# Design review of a nanobody against a YlbF family regulator

The target, a YlbF family regulator from Phycisphaerae (possibly one domain of it): MPEESTLLSESKKLGTIIAQQPAVQNYRTLARQLDLDIGAKNLLQQFEQAMELVAMKEASMQPIEIAEKQKIEAIQQSVAMHPLLKKLLTAQVEYMDLMQTVQEAINSGVTGNATPAVEAKPESKLII

The starting nanobody (VHH): QVKLQESGGGLVQPGGSLRLSCASSVPVSFDLQSGWYRQAPGKQRELVAGILGPDNTDYADSVKGRFTISRDDAKNTVFLQMNSLTTEDTAVYYCNALRLERGRRVLYWGQGTQVTVSS

Predicted structure:
């Protein structure tokens, strides 16, 4: 339909502009490198599982056992010393910040109102 | 909802020091990553310092040796000690936290605190 076609064509133009941003290019490059690095992927998965355990215990007011804390800290250190994962976490922050800024601009156009940039960012999942 | 509140900004002379604080409404000890960013007028927001776990820090080249990021888990607070300030450090400073919540990564930002270095 003509009206649907206009919306889609403008959305694709926006996507093209977003794709050229350094934050997007850097994130995609690192994500592709992660896909090729089985060791880094496994370590990232261990890190995510450890942080999910912490989040679950915090939500249920359960204490973290000393052995669990030591294991979590060892995983955190391994991630921090990993060149690819260290860069990827920073790149993810910058990518997520850009996409939130874009979403806020879209929301402003929809409502006809400028939105302050200091609100909490929406949730997102790492999807490659 | 996680809330981050920065404090400690202000006006300082060149060569001076400031200590910024980022108080979190939730424990910070197991954030995926925490950090400080800054944005000067007309520039993009840039990383200043990051912390992953209690002892794993990273710094922008422009602040190495002058700035120190640290974390106090008992106070749920991340700090940025800024020494030997120059006019080029003038910016709004934002803290952030990347967390994993119900299988999803969520990025939180504070509202920012102004740092102005001027003679």

The site lay on the target's helices, where nonpolar residues (F47, M51, V54, A80, L89, V93, M96) were interspersed with acidic ones (E48, E52, E58, E94, D97). In the starting binder, F30 and L32 of CDR1 met target M51, L52 of CDR2 covered target F47, V79 and A80, and L98 and L107 of CDR3 rested on target V93 and M96. Binder R45, R99 and R105 formed salt bridges with target D97, E58 and E48, respectively.

Numbering is sequential along each chain and follows no antibody scheme. All structures and outcomes here are model predictions, and experiments might show something different.

1. R102G, in CDR3, ranked about the same as the starting design, which remained the incumbent. Neither arginine nor glycine kept a lasting contact with the target, suggesting that the long, charged side chain contributed little there.

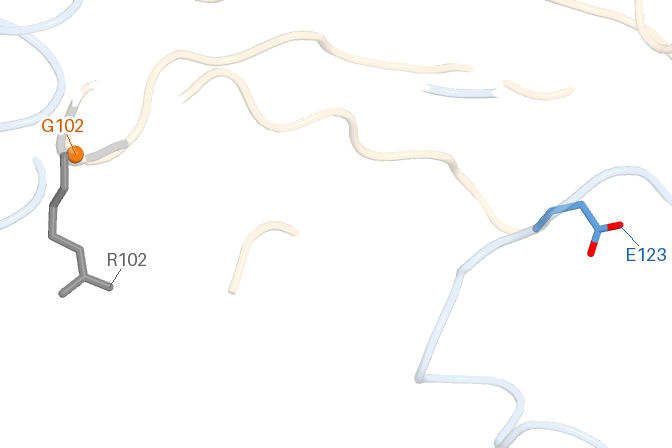
R102G is shown with the old side chain in gray, the new residue in orange and target E123 in blue. Each close-up shows one of several predicted models, with close polar atoms joined by dashes; the discussion ignores those that don't recur across predictions.

2. R105L, also in CDR3, was predicted to bind worse. Arginine had paired with target E48 while lying against and hydrogen-bonding to target Q92. Leucine can make neither polar interaction with its side chain. The binder settled into a different pose, in which L105 met target I128 through packing and a backbone-to-backbone hydrogen bond. These new contacts apparently did not repay the loss, although the movement complicated the comparison.

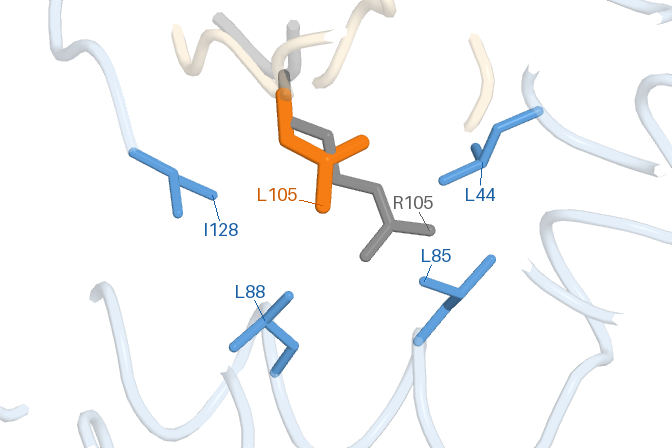
R105L is shown with target L44, L85, L88 and I128, the old binder superimposed on the new pose.

3. With L32V in CDR1, predicted affinity was lower. Leucine had spanned target F47 and M51, whereas the shorter valine reached only F47. Binder P27 and Y37 also lost their packing against target E58 and E94, so the cost may have extended beyond the shortened side chain.

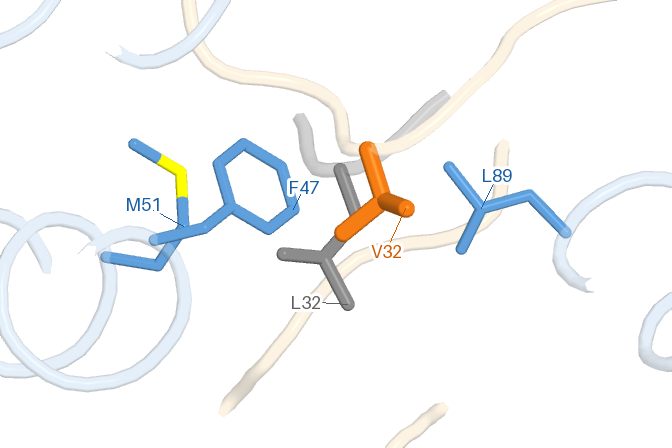
L32V is shown with target F47, M51 and L89.

4. G103S, in CDR3, left the ranking essentially unchanged and was not kept. A glancing contact with target E52 became a backbone hydrogen bond. Such bonds often gain little on a surface, where they replace bonds to water.

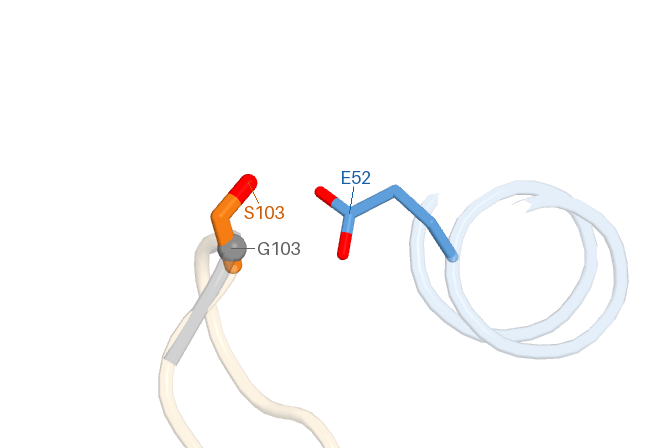
G103S is shown with target E52.

5. The CDR3 candidate Y108L ranked worse. Neither residue engaged the target consistently, though binder P27 lost its contact with target E58. Tyrosine may have supported the loop's shape, but the contacts gave no clear explanation.

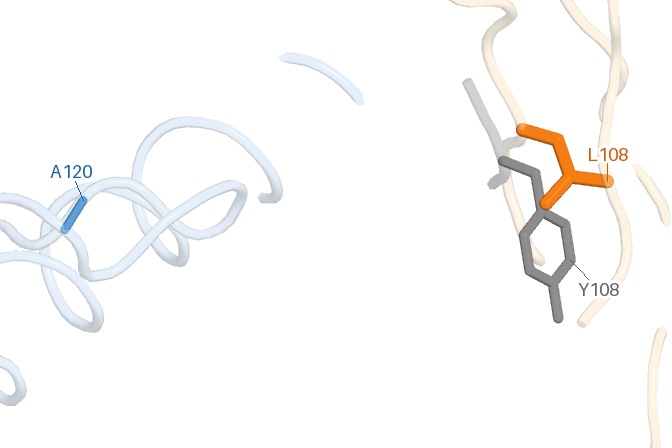
Y108L is shown with target A120.

6. L107H, one position earlier, was predicted to bind far worse. Leucine had lain across target V93, M96 and D97. Histidine retained only M96 from that group and added a hydrogen bond to target Q100, while the salt bridge from binder R99 to target E58 disappeared. A flat, polar ring was probably a poor substitute for an aliphatic side chain on this largely hydrophobic patch.

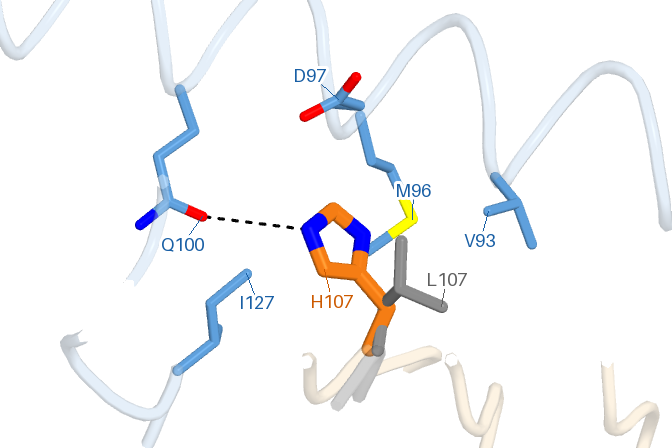
L107H is shown with target V93, M96, D97, Q100 and I127.

7. E101K+R105L, both in CDR3, ranked worse. Binder position 101 had no persistent partner with either charge. L105 still touched target Q92, but the hydrogen bond to it and the salt bridge to target E48 were gone. E101K was never tested alone, but the agreement with candidate 2 pointed to the loss of arginine's polar contacts.

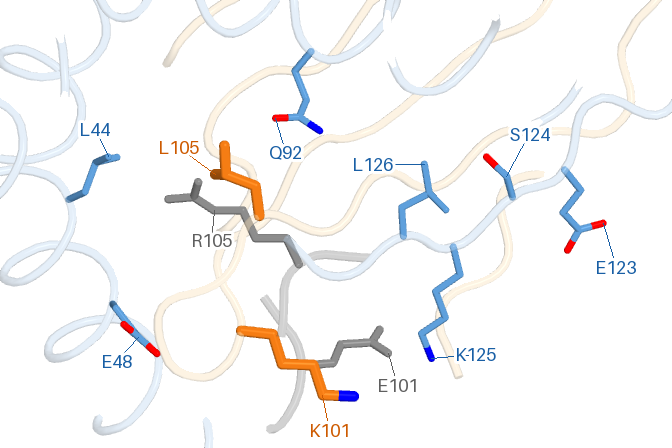
E101K+R105L is shown with target L44, E48, Q92 and E123 through L126.

8. Predicted affinity was lower with N96L, at the base of CDR3. Asparagine had only grazed target V93, and leucine packed against it. Binder N56 also gained contacts with target A80 and K86. These gains did not explain the result, and they showed that added contact need not improve a design.

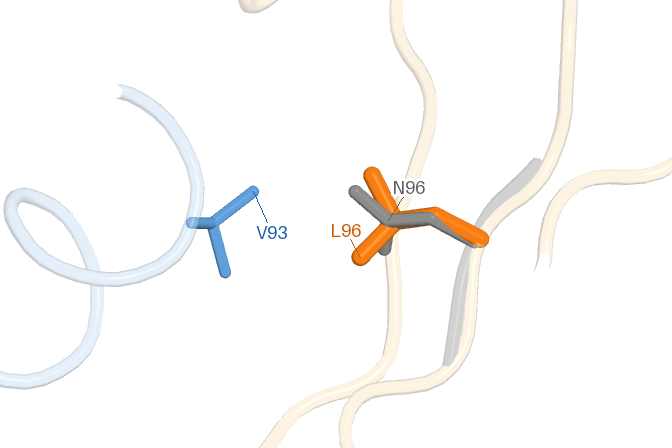
N96L is shown with target V93.

9. S29R+Q33L, both in CDR1, ranked better and became the incumbent. Glutamine had touched target L89 and hydrogen-bonded to T90, while leucine packed against both, plausibly suiting their nonpolar groups. At binder position 29, a faint contact with target Q76 gave way to an arginine close to target K69, normally an unfavorable pairing of like charges. The leucine was easier to rationalize, but neither replacement was isolated, so the credit belonged to the pair.

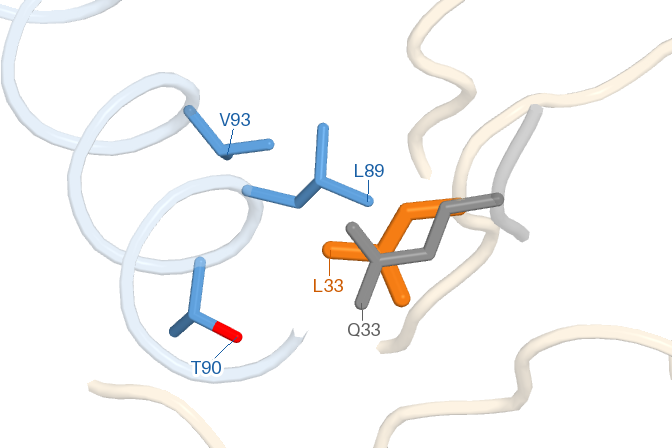
Q33L is shown with target L89, T90 and V93.

10. L32D, in CDR1, ranked about level with the new incumbent and was not adopted. Aspartate gave up leucine's contacts with target F47 and M51, and the binder repositioned. Its R29 left target K69 and formed a salt bridge with target E58. Better charge pairing may have offset the lost packing, an option unavailable to the earlier L32V candidate, which lacked R29.

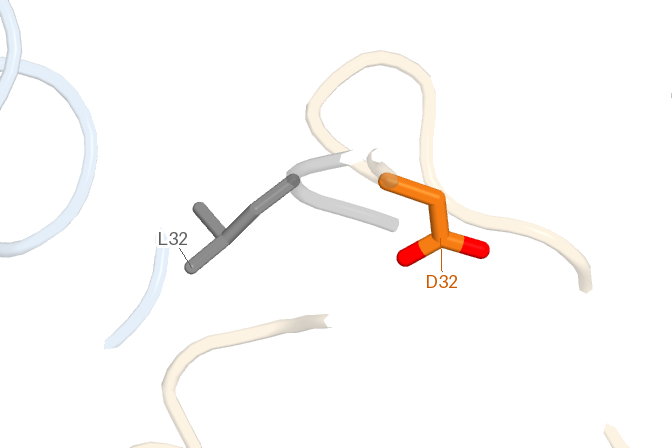
L32D is shown with the old binder superimposed on the new pose.

11. L52I, in CDR2, was predicted to bind better and was carried forward. In the incumbent, leucine had contacted target V79 and A80. Isoleucine retained only A80 in this comparison, and binder L33 lost target T90. Branching nearer the backbone may have suited the local shape, but the contacts alone did not account for the gain.

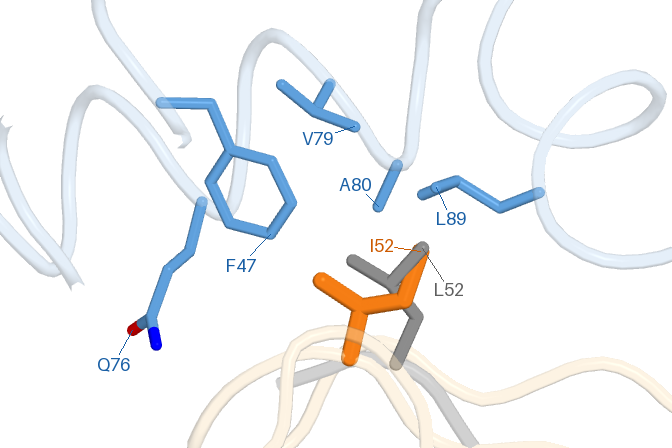
L52I is shown with target F47, Q76, V79, A80 and L89.

12. Predicted affinity was higher with T57P in CDR2, and this candidate became the incumbent. Threonine had brushed target K86, and proline had no regular partner. Elsewhere, binder R29 moved away from the like charge of target K69 and settled against target V54. The benefit was probably indirect, perhaps from proline restricting the backbone.

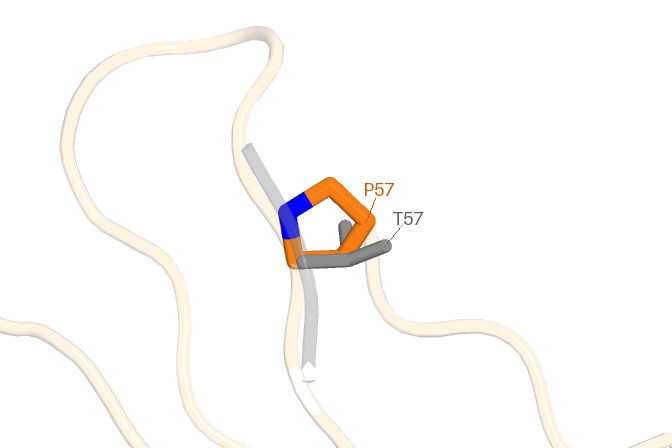
T57P is shown in close-up.

13. G103N, in CDR3, made no appreciable difference to the ranking and was dropped. Asparagine, like glycine, only skimmed target E52, although neighboring binder R104 picked up target I127. Together with G103S, this suggested a position that tolerated small polar side chains without profiting from them.

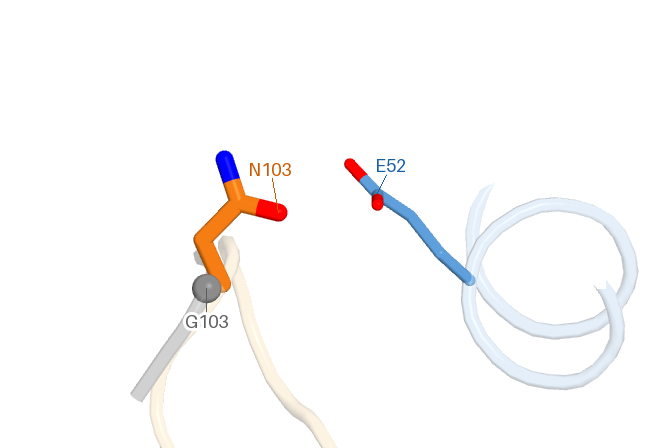
G103N is shown with target E52.

14. D31L, in CDR1, ranked worse. A marginal contact with target M51 gave way to marginal ones with F47 and Q76, so leucine found little to bury itself against. Binder R29 lost target V54 and the salt bridge it had by then formed with E58, gaining a backbone hydrogen bond to Q76. Binder F30 moved from target A55 to I64 and I72. This rearrangement of the loop was a plausible source of the penalty.

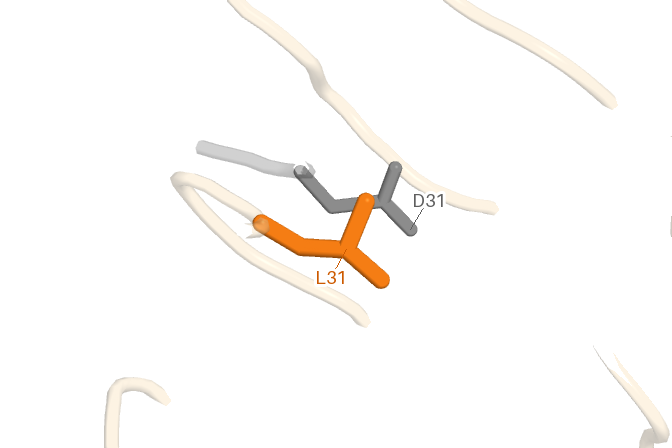
D31L is shown in close-up.

15. D58E, in CDR2, was predicted to bind about as well as the incumbent, which stayed. Aspartate had rested against target K86, while the longer glutamate made only slight contact. With the negative charge preserved, close packing there seemed to matter little.

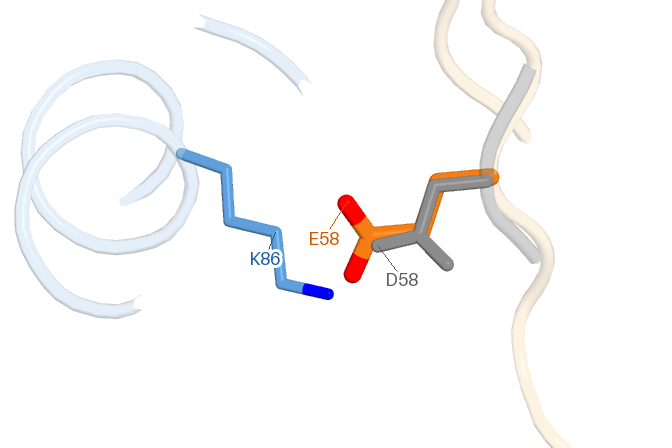
D58E is shown with target K86.

The best design was candidate 12, which carried S29R+Q33L+L52I+T57P and ranked far better than the start, with a confidently predicted interface.

Its sequence: QVKLQESGGGLVQPGGSLRLSCASSVPVRFDLLSGWYRQAPGKQRELVAGIIGPDNPDYADSVKGRFTISRDDAKNTVFLQMNSLTTEDTAVYYCNALRLERGRRVLYWGQGTQVTVSS

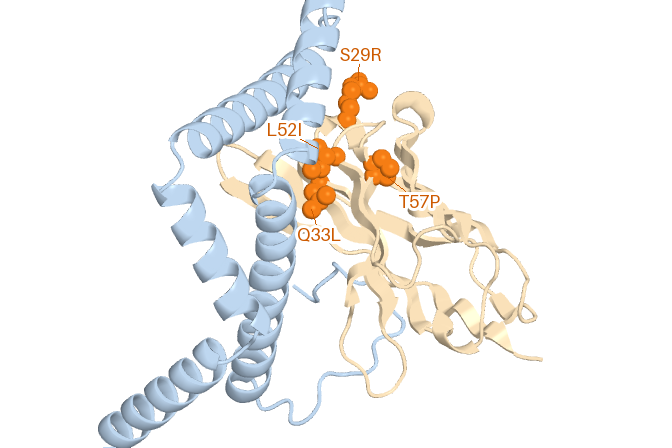
The final complex is shown with the target in pale blue, the binder in pale orange and the side chains that differ from the start as orange spheres.

The predictions favored a binder that covered the target's nonpolar patches with hydrophobic side chains. The clearest case was binder L107, which shared target V93 and M96 with binder L98. In the final model, binder L33 lay on target L89, I52 on target F47, Q76 and A80, and F30 on target V54, A55 and E58. Binder L32 covered target F47 and M51, although a shifted pose could do without it. Proline was favored at binder position 57 despite making no lasting contact.

Around these patches, the predictions favored arginines facing the target's acids: binder R105 with E48, R29 with E58 and R45 with D97. Of these, only R105 was tested alone. Binder framework residues Y37 and W109 added hydrogen bonds to target E94 and D97 but were never varied.

The replacements to avoid, by these predictions, were L107H above all, then R105L, L32V, D31L, N96L and Y108L. Those tried at binder positions 58, 102 and 103 made little difference. Extra hydrophobicity was not favored for its own sake, particularly where it cost a salt bridge.